The target is a bacterial HPt domain-containing protein, or possibly one domain of it. Its site is a largely helical surface of polar, charged and hydrophobic side chains, which a nanobody meets with its loops CDR1, CDR2 and CDR3.

Target sequence: MGAKIFGEELAIQKSSEIPKECKRYISHHVRNGLVSIMGAAMRLKDEPGALDDLECCIKHIAVDLEKVGL

Starting nanobody: QVQLVESGGGLAKPGGSLRLSCVATGTIDGAGQKGWYRQAPGKDRELVAEINYYGKTRYADSVKGRFTISRDDAKNAVYLQMSDLKSEDTAVYYCNILLLEIDENGWPLYHYWGQGTRVTVSS

Folding the sequences together gives this model.
């Protein structure tokens, strides 16, 4: 990433104030969703259904983030 | 560091069944995409079955309808139920976990492999 968002340094500093259980929830679902996305991406050249799998994983991540107001 | 221990291999007769188990240690939350691969003598390692984080499964054509992959993330385990075994199923079976790690080179994707469990199907 070549550009900073407005207030990025303050946001990083404030991240320690996020409750541990919220960080754990977000980290768990996002990281595991990304693994499934990368697994599907590795199949894109060879399997017609891989794009559908990738899109499904993206939607799952979005749903999991919405559950905590993101 | 993740370590994978396979079990459940052995000798079976054609038409028989075996259940392979793989338990991971060192993994914080038992997550990731998991699978089973096999390697017969003189052949390349091939995918048998995989299951992603959301429970979606994929199978090699040669095992569809006979093998079932499942996962139990509370136990950090993945299983392969093998039914209607055939001589061509004879191979060393390997458990695999695909994990995303974060390091200075970005988000590298790592395959972790067990040491394998031998399955022999013969009359």
């Amino acid at each position: 990433m070549g550009a900073k968002i407005f207030g990025e340094e303050l946001a990083i500093q404030k991240s320690s104030e996020i409750p541990k259980e919220c960080k754990r929830y977000i980290s768990h679902h996002v990281r595991n969703g990304l693994v499934s996305i990368m697994g599907a991406a590795m199949r894109l050249k060879d399997e017609p259904g891989a794009l559908d799998d990738l899109e499904c994983c993206i939607k799952h991540i979005a749903v999991d983030l919405e559950k905590v107001g993101l | 560091q993740v370590q994978l221990v396979e079990s459940g291999g052995g000798l079976a007769k054609p038409g028989g069944s075996l259940r392979l188990s793989c338990v991971a240690t060192g993994t914080i939350d038992g997550a990731g995409q998991k699978g089973w691969y096999r390697q017969a003598p003189g052949k390349d390692r091939e995918l048998v079955a995989e299951i992603n984080y959301y429970g979606k499964t994929r199978y090699a054509d040669s095992v569809k309808g006979r093998f079932t992959i499942s996962r139990d993330d509370a136990k950090n385990a993945v299983y392969l139920q093998m039914s209607d075994l055939k001589s061509e199923d004879t191979a060393v079976y390997y458990c695999n976990i695909l994990l995303l790690e974060i390091d200075e080179n970005g988000w590298p994707l790592y395959h972790y492999w067990g040491q394998g469990t031998r399955v022999t199907v013969s009359s």

All structures and binding effects here are computed, not measured. Each mutant is made by swapping binder residues in the baseline, the best design so far.

We begin with Y53R and I102F. In CDR2, Tyr53 hydrogen-bonds to the target's His28, His29 and Ser36 and rests against its Asn32; in CDR3, Ile102 touches target Arg31. Predicted affinity falls sharply from the baseline. No reliable bound structure emerges, perhaps because flexible arginine cannot stand in for a flat ring, though either swap could be responsible.

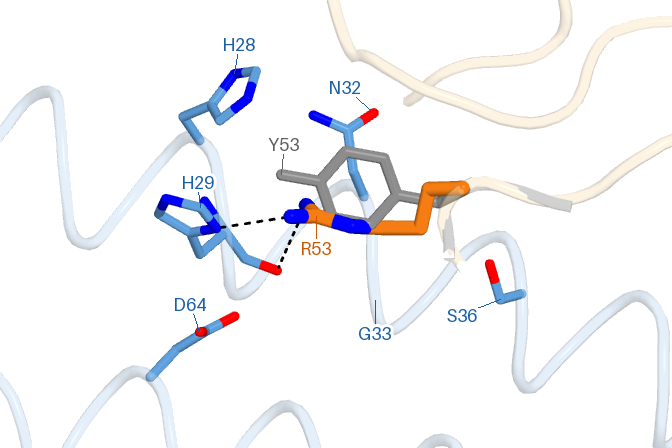
Y53R near target His28, His29, Asn32 and Ser36, with the old side chain gray, the new one orange and target residues blue. Throughout, dashed lines are the polar contacts of just the one model drawn; some don't hold up in repeat predictions, and the text doesn't count them.

D29V and A31V alter CDR1, where Asp29 hydrogen-bonds to target His28 and Ala31 grazes target Asn32. With these swaps, engagement will likely be preserved, and the baseline stands. Val29 nearly loses His28 while Val31 settles against Asn32, so loss and gain may cancel.

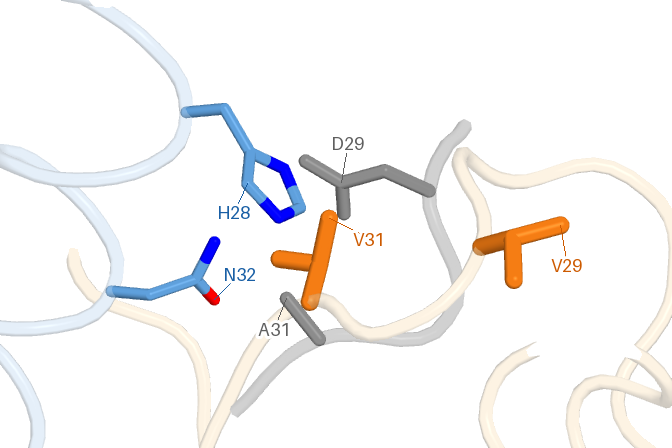
D29V and A31V beside target His28 and Asn32.

L98F and L109F replace CDR3 leucines that touch target Val35 and Met38, respectively. Set against the baseline, this mutant shows superior modelled binding, and both swaps are kept. Phe98 covers the target's Val35, Met38 and Met42, and Phe109 its Leu34, Val35 and Met38. The broader rings probably bury more of this hydrophobic patch.

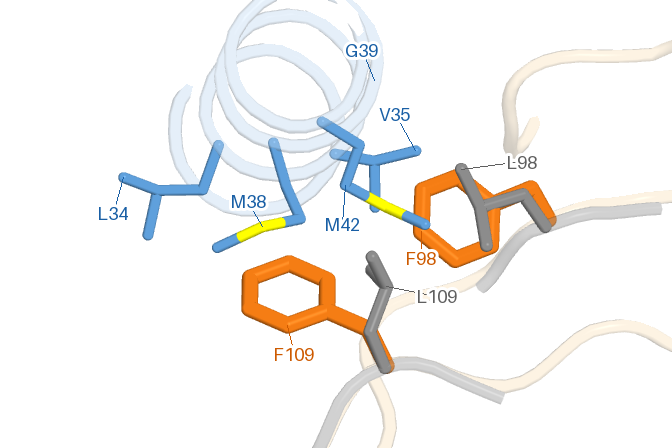
L98F and L109F with target Leu34, Val35, Met38 and Met42.

Next come Y54H and I102F. Binder Tyr54 lies against target Gly33, Ser36, Cys57 and His60, while Ile102 now only brushes target Arg31. Computed affinity decreases relative to the baseline. Phe102 gains contact with Arg31, but His54 retains only His60, suggesting that the smaller, more polar ring leaves this space underfilled.

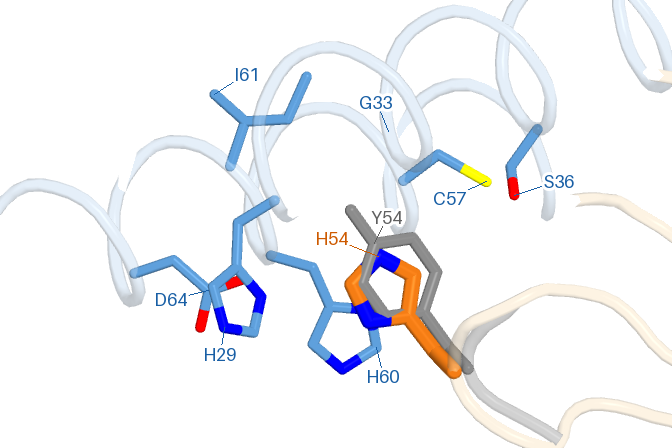
Y54H among target Gly33, Ser36, Cys57 and His60.

Consider G32E with L99I. Binder Gly32 makes a backbone hydrogen bond to target Asn32, and Leu99 scarcely reaches target Val35. If the binder takes on both, engagement will likely be severely impaired. The complex is too uncertain for contacts to explain this. Isoleucine branches next to the backbone and might distort CDR3, but neither swap is tested alone.

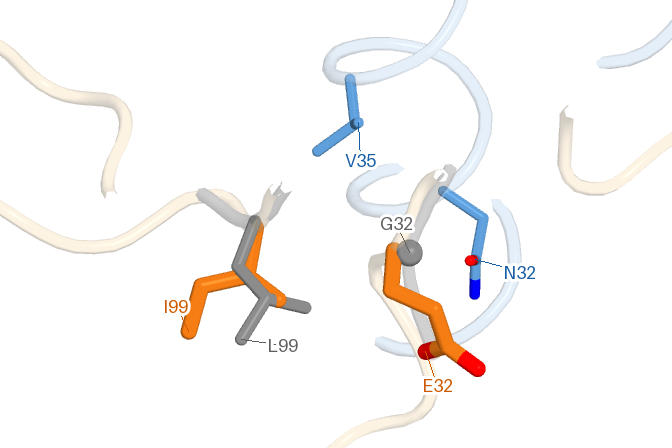
G32E and L99I near target Asn32 and Val35.

G32A, Y53K and L99V revisit those two positions and add the tyrosine lying against target His28, His29 and Asn32. Predicted binding is far inferior to the baseline's. Again there is no dependable placement. Loss of the ring and early branching at position 99 are both plausible causes.

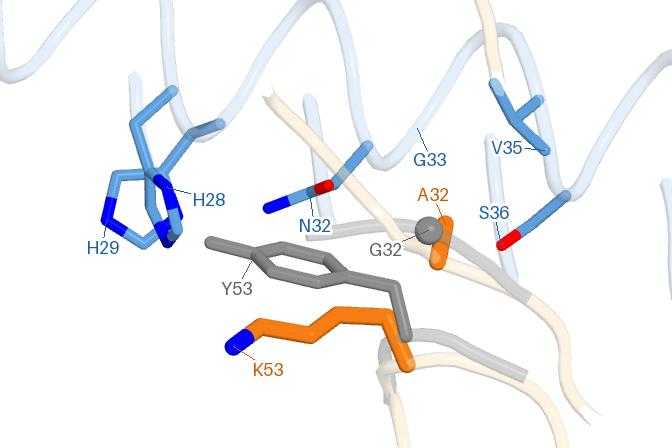
Y53K and G32A with target His28, His29, Asn32 and Ser36.

Q33T and P108A change a glutamine that skims target Val35, Ser36 and Gly39 and a proline with no lasting contact. Modelled affinity is maintained, so the baseline stays. Thr33 still skims Val35 and Ser36, Ala108 remains free, and binder Trp107 picks up target Arg31. Both swapped positions appear peripheral.

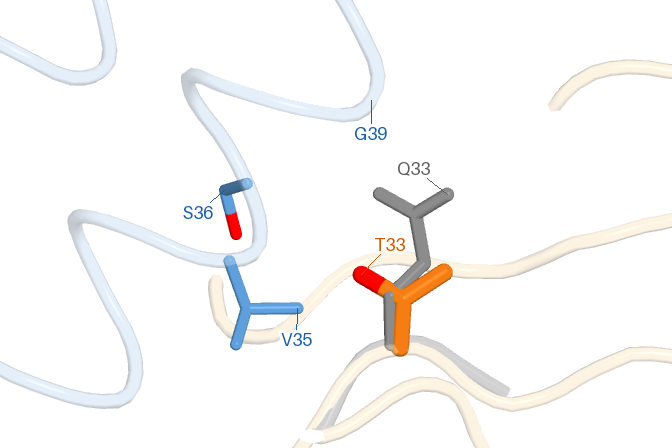
Q33T beside target Val35, Ser36 and Gly39.

Now take G30L, N52R and G55L. Binder Gly30 grazes target His28, Asn52 touches target Ser36, and Gly55 has no regular partner. Engagement is expected to be enhanced, and all three enter the baseline. Leu30 meets target Arg31, and Leu55 covers target Asp53, Cys56 and Cys57. Arg52 takes over the salt bridge to Asp53 from binder Lys56, despite the nearby positive charge of target Arg43. Binder Tyr54 trades Ser36 for target Ile61 and a hydrogen bond to target Asp64. Filling unused space probably helps, though no single swap can take the credit.

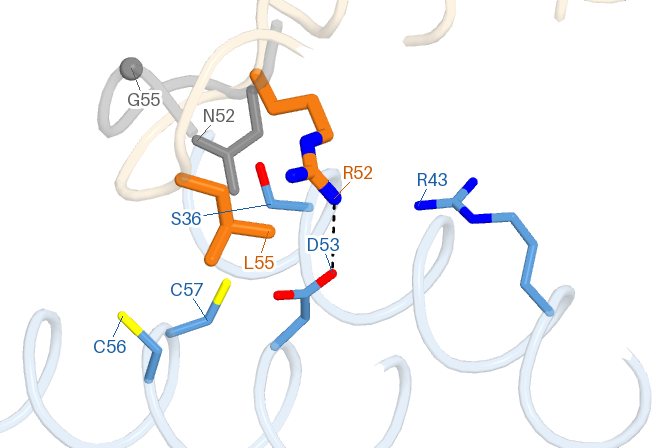
N52R and G55L with target Ser36, Arg43, Asp53, Cys56 and Cys57.

G32E and F98Y replace the glycine bonded to target Asn32 and the ring on target Val35 and Met38. Against the baseline, computed binding proves superior, and both are carried forward. Glu32 keeps the backbone bond, leans on target His28 and Asn32, and hydrogen-bonds to His28 in place of binder Tyr53. Binder Leu30 gains a backbone bond to Asn32, while Tyr98 holds only Val35. The richer polar network may explain the gain. The earlier loss with G32E therefore probably reflects L99I or the different surrounding residues.

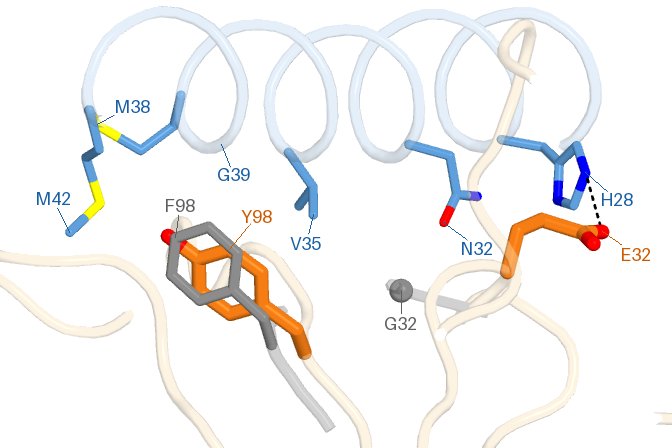
F98Y and G32E with target His28, Asn32, Val35 and Met38.

A31G and E32L act on the alanine grazing target Asn32 and the glutamate bonded to target His28. Predicted affinity drops below the baseline's. Leu32 touches the same residues as glutamate but cannot hydrogen-bond to His28, suggesting that bulk alone is not enough. Gly31 may also loosen the loop.

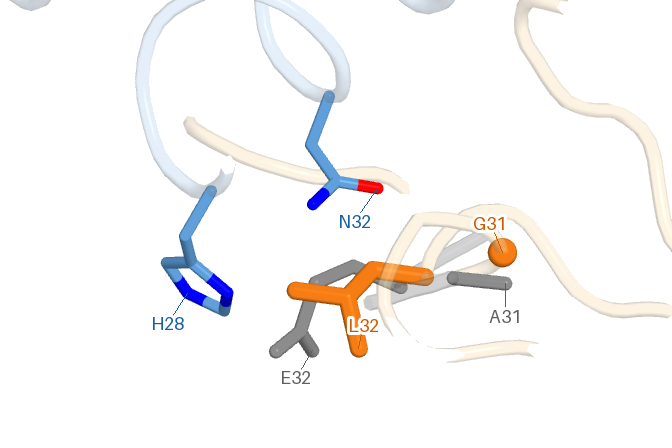
E32L and A31G beside target His28 and Asn32.

E32G, L55I and P108A change that same glutamate, the leucine over target Asp53, Cys56 and Cys57, and the free proline. With these swaps, engagement will likely be greatly impaired. Gly32 gives up target His28, and binder Leu30 and Leu100 lose backbone bonds to the target, although Ile55 keeps its partners and adds target Ser36. P108A looked harmless earlier, so suspicion falls on the missing glutamate and possibly on isoleucine's shape.

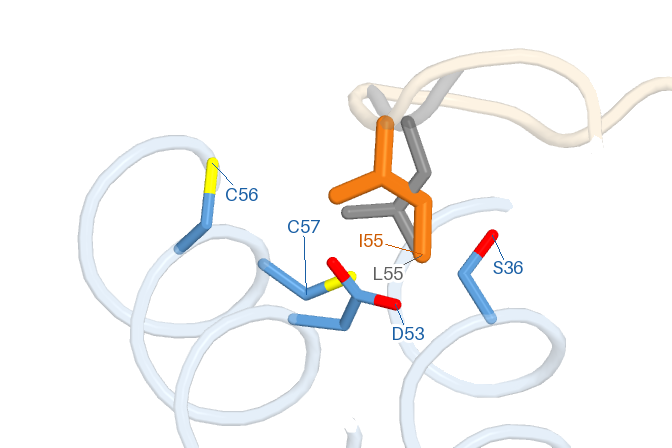
L55I near target Ser36, Asp53, Cys56 and Cys57.

Y53G and I102E replace the ring against target His28, His29 and Asn32 and the isoleucine brushing target Arg31. This mutant's modelled binding is far inferior to the baseline's. No trustworthy complex results. Glutamate could in principle pair with Arg31, but stripping away the tyrosine probably costs much more.

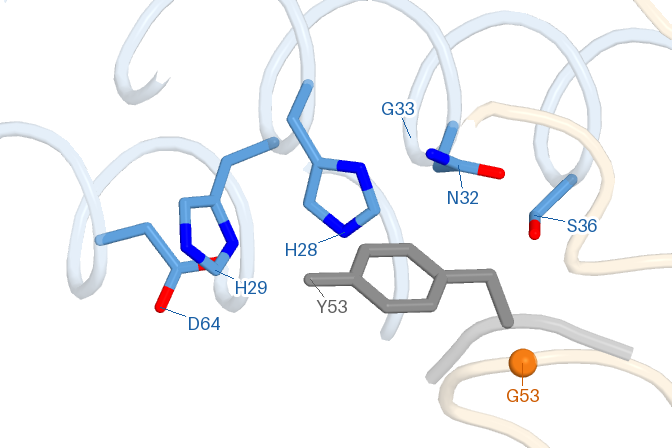
Y53G with target His28, His29, Asn32 and Ser36.

R52N, Y98L and L99I alter the arginine paired with target Asp53 and two residues at target Val35. Computed affinity decreases steeply from the baseline. Asn52 returns to target Ser36 without a salt bridge, and binder Glu32 loses target His28, while Leu98 and Ile99 stay by Val35. The lost polar contacts may contribute, as may branching at position 99.

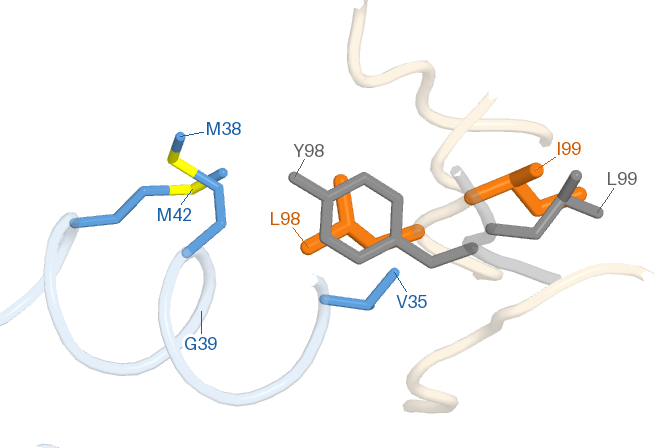
Y98L and L99I near target Val35, Met38 and Met42.

Y53I, Y54E and L100P span the site. Binder Tyr53 bonds to target His29, Tyr54 to target Asp64, and Leu100 touches target Arg31 and Leu34, with a backbone bond to the former. Engagement is expected to be badly impaired. The binder cannot be placed with confidence. Plausibly, two rings are missed, Glu54 repels Asp64, and proline, which lacks an amide hydrogen, disrupts backbone bonding.

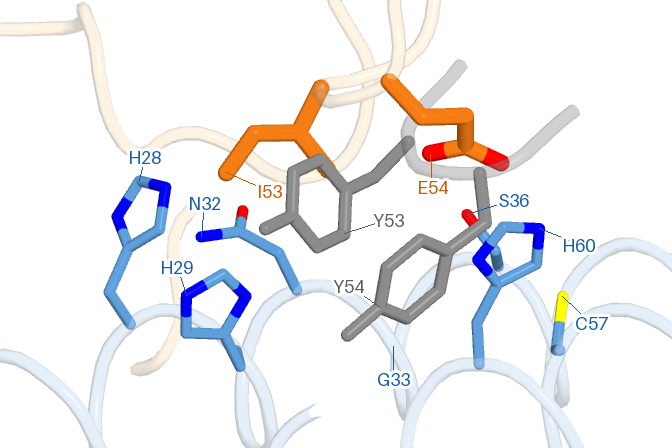
Y54E and Y53I, overlaid on the baseline's pose, with target His28, His29, Cys57 and His60.

A31S, E32G and Q33I change consecutive CDR1 residues facing target Asn32, His28 and Val35, respectively. Predicted binding is inferior to the baseline's. Ser31 gains a hydrogen bond to Asn32 and Ile33 keeps Val35, but this apparently cannot offset losing the glutamate and binder Leu30's backbone bond.

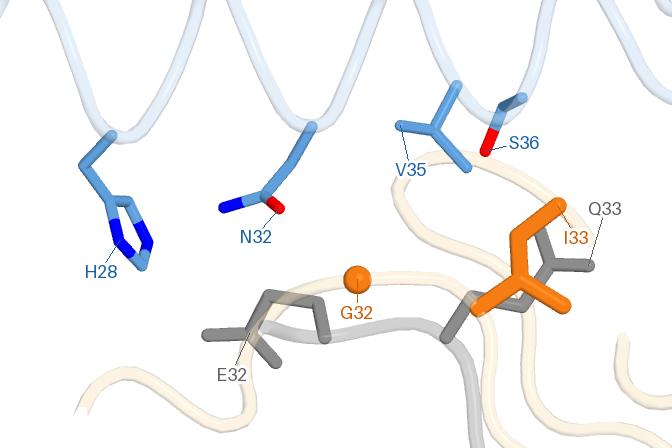
E32G and Q33I beside target His28, Asn32, Val35 and Ser36.

E32G and Y98L exchange the glutamate on target His28 and the tyrosine on target Val35 for the starting residues. Modelled affinity declines relative to the baseline. Leu98 still meets Val35 and binder Tyr53 regains its bond to His28, but binder Leu30 loses its backbone bond and Gln33 its packing on Val35. Every mutant that removes Glu32 fares worse, which suggests that it matters, although it never changes alone.

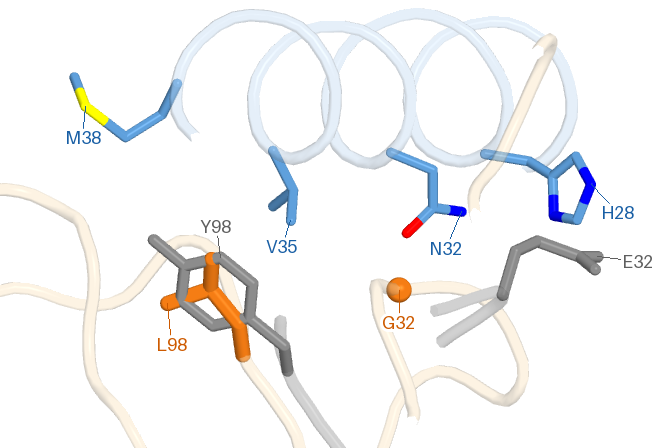
E32G and Y98L with target His28, Asn32, Val35 and Met38.

The best design carries G30L, G32E, N52R, G55L, L98Y and L109F. It is predicted to bind far better than the start, with moderate confidence in the interface.

Final nanobody: QVQLVESGGGLAKPGGSLRLSCVATGTIDLAEQKGWYRQAPGKDRELVAEIRYYLKTRYADSVKGRFTISRDDAKNAVYLQMSDLKSEDTAVYYCNIYLLEIDENGWPFYHYWGQGTRVTVSS

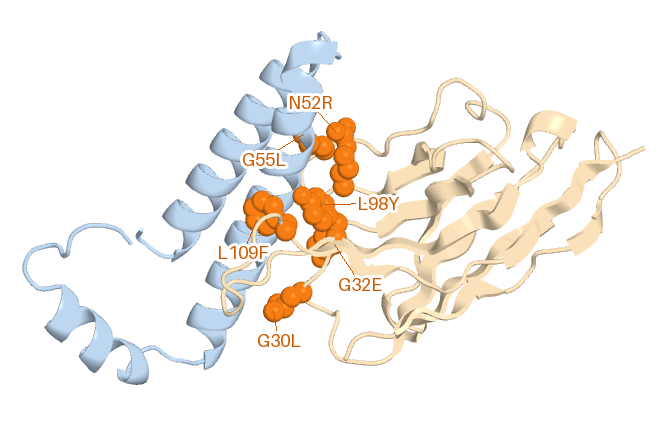
The final complex, with the target pale blue, the binder pale orange and side chains that differ from the start as orange spheres.

What does this target want? Since the swaps come in groups, each preference is an inference. In CDR2, the predictions favor Tyr53 against target His28, His29 and Asn32, and Tyr54 reaching target His60, Ile61 and Asp64. Flanking them, they favor Arg52 paired with target Asp53 and Leu55 over target Cys56 and Cys57. In CDR1, they favor leucine at 30 and a hydrogen-bonding glutamate at 32, both facing target His28. In CDR3, they favor aromatic rings at 98 and 109 on the hydrophobic patch around target Val35 and Met38, with Leu100 kept beside target Arg31. They disfavor mutants that replace either CDR2 tyrosine, give up Glu32, or put isoleucine or valine at binder position 99.